The target is a calponin-homology (CH) domain-containing protein.

Target sequence: MNVRAPDERDRVQKKTFTKWVNKHLMKVRKHINDLYEDLRDGHNLISLLEVLSGIKLPREKGRMRFHRLQNVQIALDFLKQRQVKLVNIRNDDITDGNPKLTLGLIWTIILHFQLVKEIRSMS

Starting binder sequence: QKKKKKIKKISKKIKKHFAEAMEEFKEIAENGLNDKDVLDILNSIQDMRAELLEENEDDEEIQDAIRELFADEDEELFEEIKKLREKLKQ

A model of the two together, with the target as the first chain:
Amino acid sequence: MNVRAPDERDRVQKKTFTKWVNKHLMKVRKHINDLYEDLRDGHNLISLLEVLSGIKLPREKGRMRFHRLQNVQIALDFLKQRQVKLVNIRNDDITDGNPKLTLGLIWTIILHFQLVKEIRSMS
Amino acid sequence: QKKKKKIKKISKKIKKHFAEAMEEFKEIAENGLNDKDVLDILNSIQDMRAELLEENEDDEEIQDAIRELFADEDEELFEEIKKLREKLKQ
């Protein structure tokens, strides 16, 4: 097992998570270029959860910070309704583009949706 | 010195919990799927993460160490689940 410097881990995770997110977003003809910038308004995050769950979610159409915070909160609330526990992640962390908390959120989504898929495929 | 000892103690707690989680995932794979059981295991890991971060909220060095320790174990767990899937694949 290779041990990496913390900032190198974040760089590798950013690349890997961007590819994973885009794999799903291309199903609805969306693409992100920068994981930390392109999730801030909540629209791509909502689209990702719609693709992963098959459930349509509401969205705020406004462009003000209040609307962006509401869209991110819609995504976080959806995860909470599915009993996915979020650790120290608030909507303003994502809207502000916090790198570590954005990576943490995407990793939580990967674990929930991809790991459950892997376990279900064993039956 | 004292921080190193504390981080080592935390590392052992995290590793033990992830080992227990992996054993539970193996049991689910052998005895039949229950989505609630899978979610409970993942949430127990998140509970431990939240507790450790809260207990050490005043020390950024320990907080960073906790995040790195969990990142290592999260990656290892995912890889072990993938290996289990490949082993059981017919």

All structures and binding effects here are computed rather than measured, so read each as a prediction.

## Design 1

Is any binding penalty predicted from Q46E/D74F/F78Q?

Prediction: Yes, a large one, so the starting binder remains the reference. There, Q46 on helix 2 hydrogen-bonds to the backbone of target K85. On helix 3, D74 hydrogen-bonds to target W107, and F78 rests against target Q114 and L115. The variant cannot be placed reliably on the target. Lost hydrogen bonds or lost aromatic packing could be responsible.

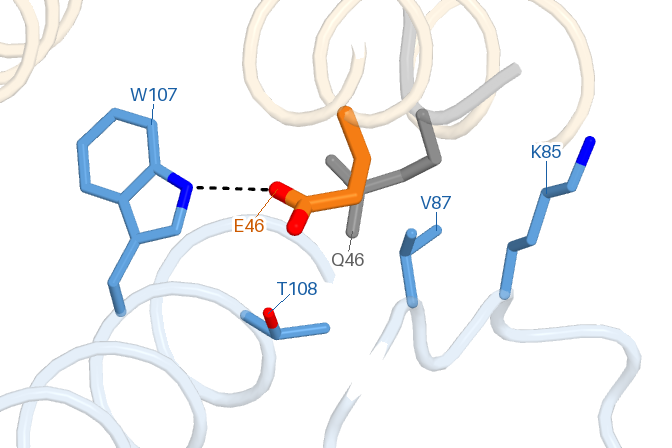
Q46E is shown near target K85, V87, W107 and T108, with the old side chain gray, the new one orange and target residues blue. Here and below, any dashes link polar atoms that lie close in one sampled model; the text follows the consensus of the predictions, so the two can differ.

## Design 2

Should I expect D35E/L42A to boost binding?

Prediction: Yes, a boost is likely, and this becomes the reference. On helix 2, the longer E35 keeps the salt bridge to target R120 and also reaches V116. Binder L42 lay against target L115, whereas A42 sits against L111 and H112. Binder F25 and V38 now meet target L115, though a few contacts elsewhere lapse. Alanine may let the helix settle closer, but either swap could supply the gain.

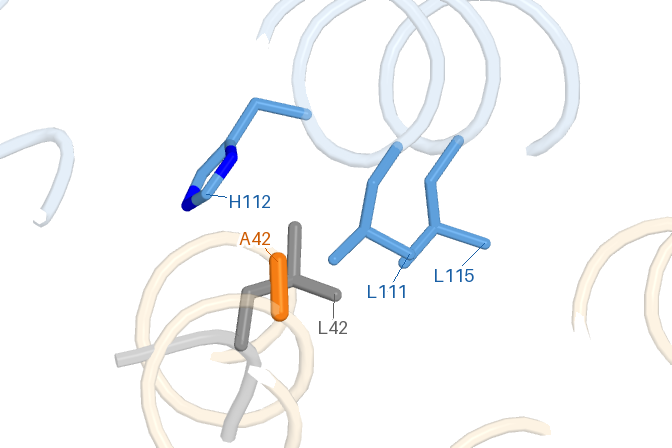
L42A is shown beside target L111, H112 and L115.

## Design 3

Does the F25P/A42I variant retain less predicted affinity than the reference?

Prediction: Yes, it retains far less. In the reference, F25 on helix 1 covers target L115, I119 and M122, while A42 nestles against target L111 and H112. No dependable bound structure emerges for the variant. Proline may disrupt helix 1 while removing its aromatic contact, and isoleucine may crowd the space alanine occupies.

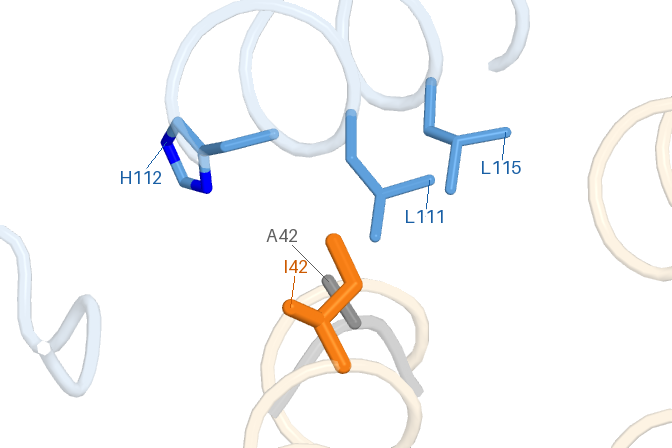
A42I is shown with target L111, H112 and L115.

## Design 4

Does E61S/D64S compromise modeled recognition of the target?

Prediction: Yes, severely, and both swaps are dropped. On helix 3 of the reference, D64 forms a salt bridge with target K100, while E61 has no lasting partner. Removing the bridge and two negative charges may matter, but the variant's placement is too uncertain to show the cause.

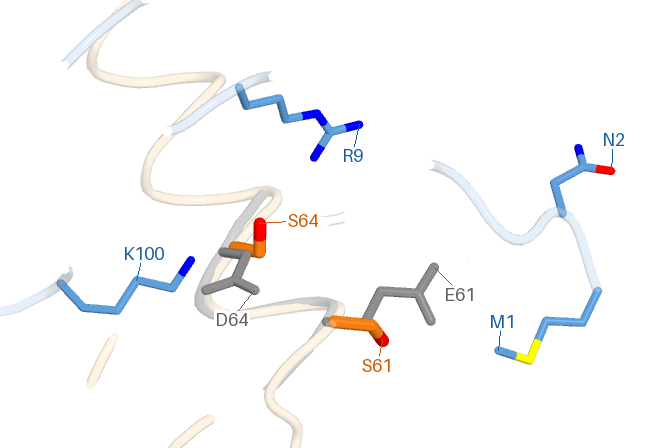
D64S and E61S are overlaid on the earlier design's pose, near target M1, N2, R9 and K100.

## Design 5

What's the computed binding verdict on E61P/A65I?

Prediction: Unfavorable, with much weaker binding. Neither helix 3 position engages the target steadily, before or after. Elsewhere, binder F78 loses target E118, yet binder E35 gains a salt bridge to target R82 and binder D74 a hydrogen bond to target W107. These contacts don't explain the decline.

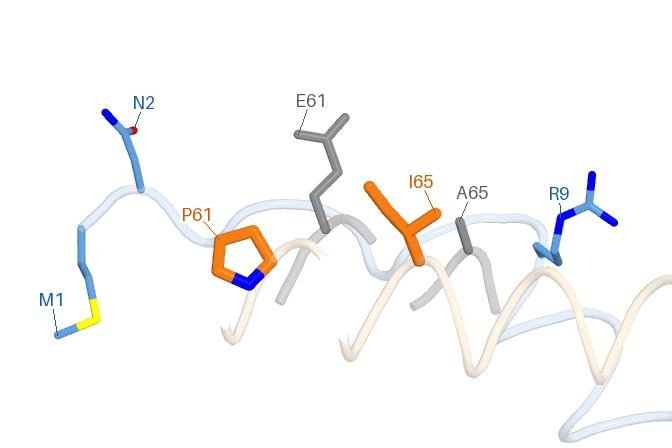
E61P and A65I are shown near target M1, N2 and R9.

## Design 6

Is any binding penalty expected from Q46V/E75F?

Prediction: None; it's a large bonus, and this becomes the reference. On helix 2, V46 gives up glutamine's hydrogen bonds to target K85 and T108 and lies against K85 and W107. On helix 3, E75 had no steady partner, but F75 reaches target T16, F17 and I110. Binder A71 also meets target F17, and the backbone of binder F70 hydrogen-bonds to target W107. Burying more nonpolar surface plausibly explains the pair's advantage.

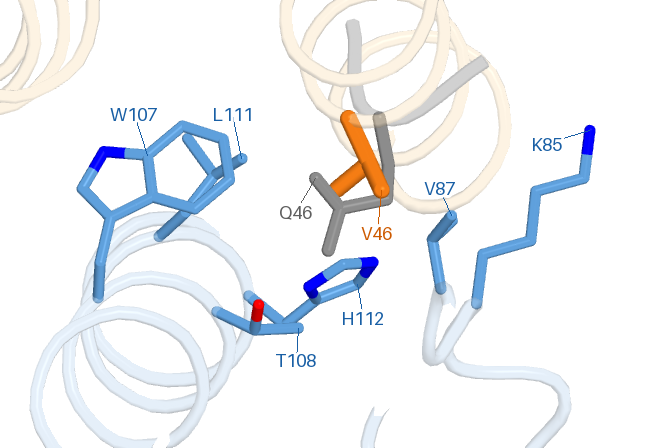
Q46V is shown among target K85, V87, W107, T108, L111 and H112.

## Design 7

Should I expect L39E/R67D/K82Y to strengthen binding?

Prediction: No, expect a steep decline. On helix 2, L39 rested on target Q83, but E39 only grazes target R82, H112 and V116. On helix 3, R67 lay along target K100, which D67 merely brushes despite its complementary charge. Binder Y82 loses lysine's contact with target E118. All three positions loosen, so the cost may be shared.

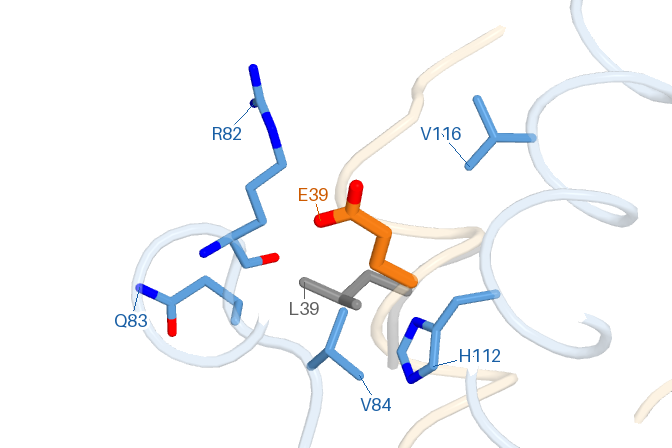
L39E is shown near target R82, Q83, V84, H112 and V116.

## Design 8

Does the A42H/L84K variant hold less modeled affinity than the reference?

Prediction: Yes, much less. Binder H42 keeps alanine's partners and adds target V84, T108 and a hydrogen bond to the H112 backbone. However, neighboring binder N43 loses its own hydrogen bond to target H112. On helix 3, K84 gives up leucine's contact with target M122. Histidine's bulk may disturb its neighbors, and lysine probably suits the methionine poorly.

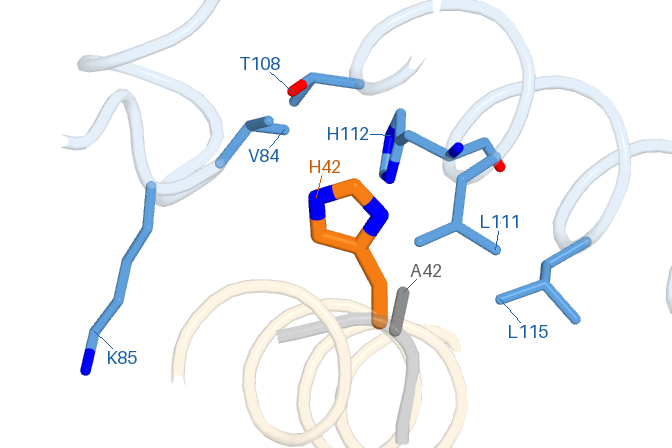
A42H is shown among target V84, K85, T108, L111, H112 and L115.

## Design 9

Is A42W/K82L predicted to compromise recognition?

Prediction: Yes, recognition suffers greatly. The variant has no trustworthy bound arrangement, so only the old contacts offer clues. Tryptophan may be too large for the spot where binder A42 meets target L111 and H112. Leucine also removes the positive charge that binder K82 held beside target E118.

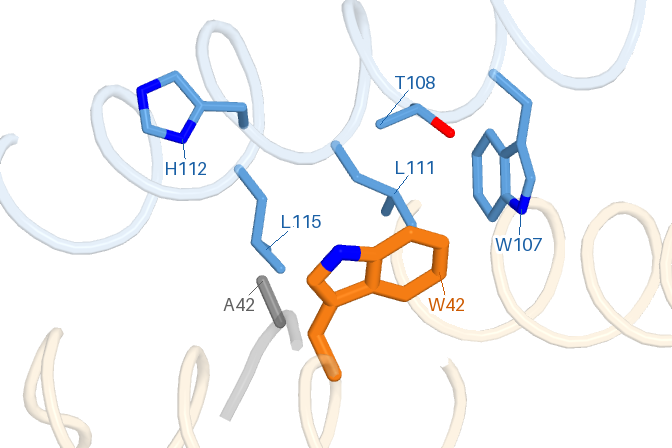
A42W is shown with target W107, T108, L111, H112 and L115.

## Design 10

What's the predicted binding verdict on E60S/A71L/D74E?

Prediction: Indifferent, with no real change, so the reference stays. Along helix 3, S60 loses the salt bridge to target K100, and L71 touches the same target Q13 and F17 as alanine did. Binder E74 keeps the hydrogen bond to target W107 but leaves L111. Gains elsewhere, such as binder I28 against target I119, may offset the losses.

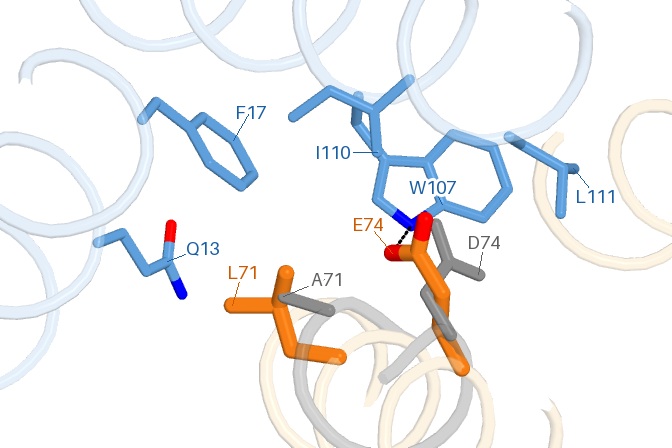
A71L and D74E are shown with target Q13, F17, W107, I110 and L111.

## Design 11

Is there any computed binding penalty from R49L/E60D?

Prediction: Yes, a penalty. On helix 2, L49 leans on target W107 as arginine did. The shorter D60 loses the salt bridge to target K100, and binder R67 also parts from that lysine. This loosening may contribute, although design 10 loses the same bridge at no net cost.

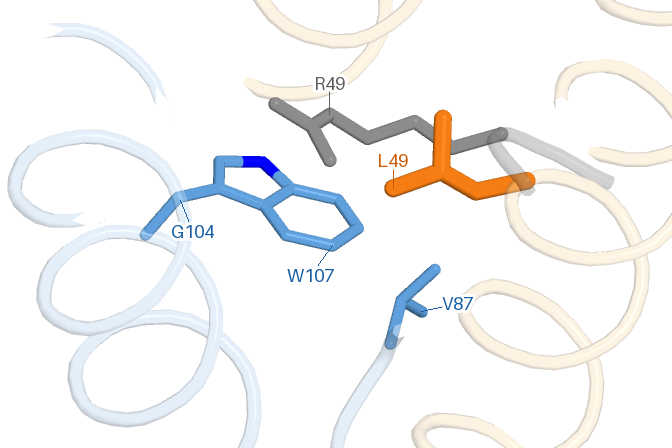
R49L is shown beside target V87, G104 and W107.

## Design 12

Should I expect a binding boost from D64S/K82R?

Prediction: Yes, a boost is likely, and this becomes the reference. Binder D64 paired with target K100 but also sat near the like-charged target D10. S64 instead touches target P6 and hydrogen-bonds to R9. Farther along helix 3, binder R82 adds a salt bridge to target E118, which lysine only touched. Both changes could help. D64S also appears in the much poorer design 4, so its effect may depend on the surrounding sequence, or the accompanying swaps may dominate.

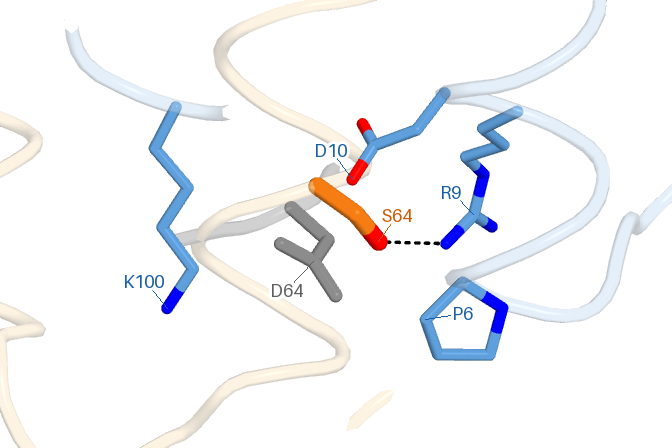
D64S is shown near target P6, R9, D10 and K100.

## Design 13

Does the F25L/L39I/D74T variant retain less predicted affinity than the reference?

Prediction: No, it holds more, and it becomes the reference. Binder L25 keeps target L115 and I119, while I39 keeps target Q83 but leaves V84. Binder T74 preserves the hydrogen bond to target W107 and the contact with L111, though it packs less against W107. The new contacts arise elsewhere: binder L33 meets target R120, and binder E35 and V38 meet target V116. Together, the swaps may seat this region more snugly.

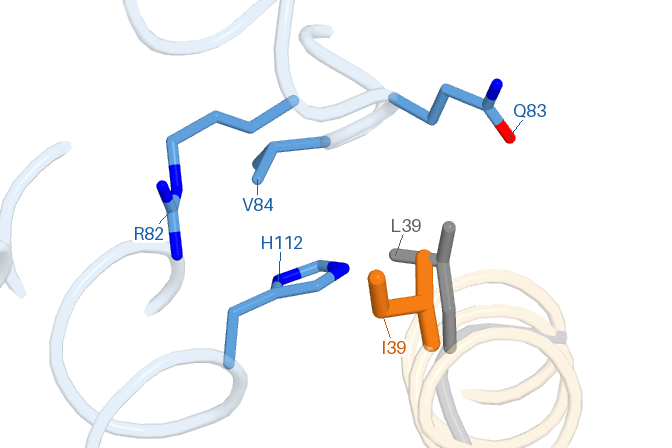
L39I is shown with target R82, Q83, V84 and H112.

## Design 14

Does S64F/A65E compromise modeled recognition?

Prediction: No, recognition is essentially unaffected, and the reference stays. On helix 3, F64 trades serine's hydrogen bond to the backbone of target P6 for contact with R9 and D10. Binder A65 only skimmed target R9, and E65 finds no steady partner. The new packing may roughly balance what is lost.

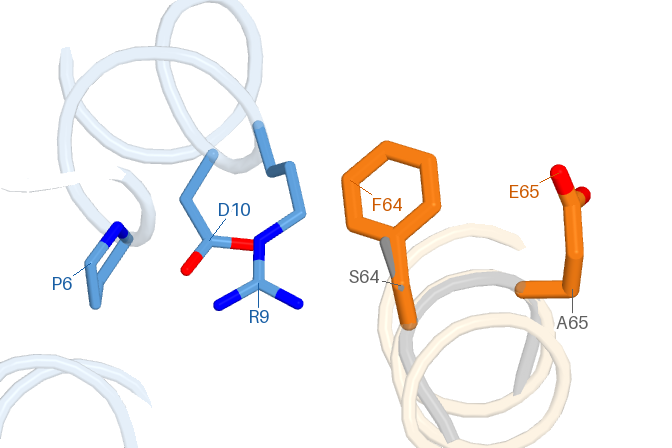
S64F and A65E are shown near target P6, R9 and D10.

## Design 15

What's the expected binding verdict on E60D/L84F?

Prediction: Indifferent, with about the same binding, so neither swap is kept. Binder D60 loses glutamate's contact with target P6 and its salt bridge to K100, but also escapes the like charge of target D10, which may compensate. At the other end of helix 3, F84 covers target M122 as leucine did.

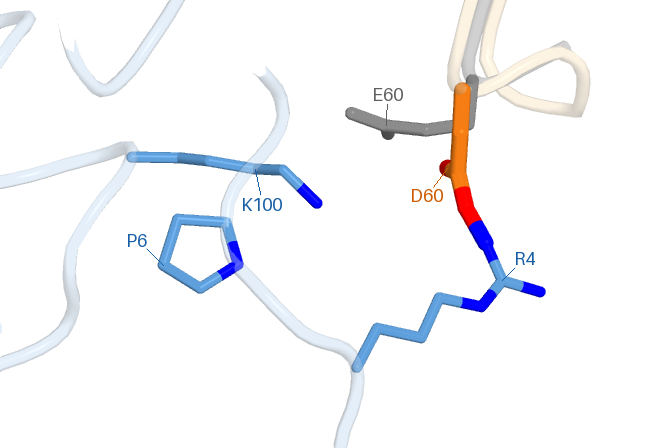
E60D is shown with target R4, P6 and K100.

## Design 16

Is any binding penalty predicted from E35K/R49P?

Prediction: Yes, a heavy one. Binder K35 loses glutamate's salt bridge to target R120 and its contact with V116. Binder P49 still touches target W107, but proline may distort helix 2. Binder L25, A29 and L33 also lose contacts, suggesting that the charge reversal, the proline or both unsettle a wider area.

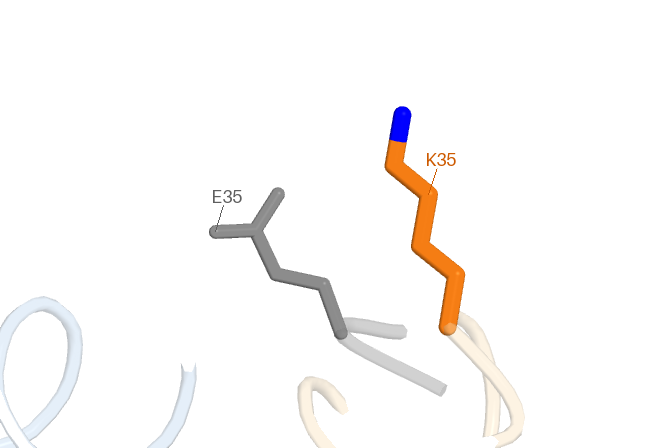
E35K is shown with the old binder overlaid on the new pose and no target residue close enough to draw.

## What the target wants

Design 13 is the best overall, with a confidently modeled interface and far better predicted binding than the start. It carries F25L/D35E/L39I/L42A/Q46V/D64S/D74T/E75F/K82R.

Final binder sequence: QKKKKKIKKISKKIKKHFAEAMEELKEIAENGLNEKDVIDIANSIVDMRAELLEENEDDEEIQSAIRELFADETFELFEEIRKLREKLKQ

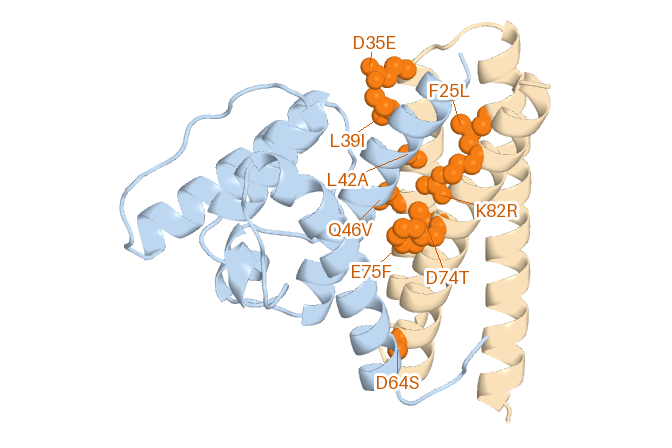
The final complex shows the target in pale blue and the binder in pale orange, with side chains that differ from the start as orange spheres.

The predictions favor a broad nonpolar core, although swaps always come in groups and individual roles are inferred. Binder L25, V38, F78 and I81 cover the target surface around L115 and I119, with leucine or phenylalanine at binder position 84 against target M122. Binder I45, V46 and F70 gather around target W107, and aromatic F75 reaches target F17 and I110. Small alanine is favored at binder position 42, facing target L111 and H112.

Around this core, the predictions favor matched polar partners: binder E35 with target R120, binder D47 with target K85, and binder R82 and R85 with target E118. Binder N43 hydrogen-bonds to the backbone of target Q83 and K85, and binder position 74 suits a side chain that can hydrogen-bond to target W107. Binder positions 60 and 64 tolerate several side chains, depending on context.

Avoid the features seen in designs with much weaker predicted binding: proline in the helices, bulk at binder position 42, positive charge at 35, and polar or charged replacements for the nonpolar residues at 39, 78 and 84.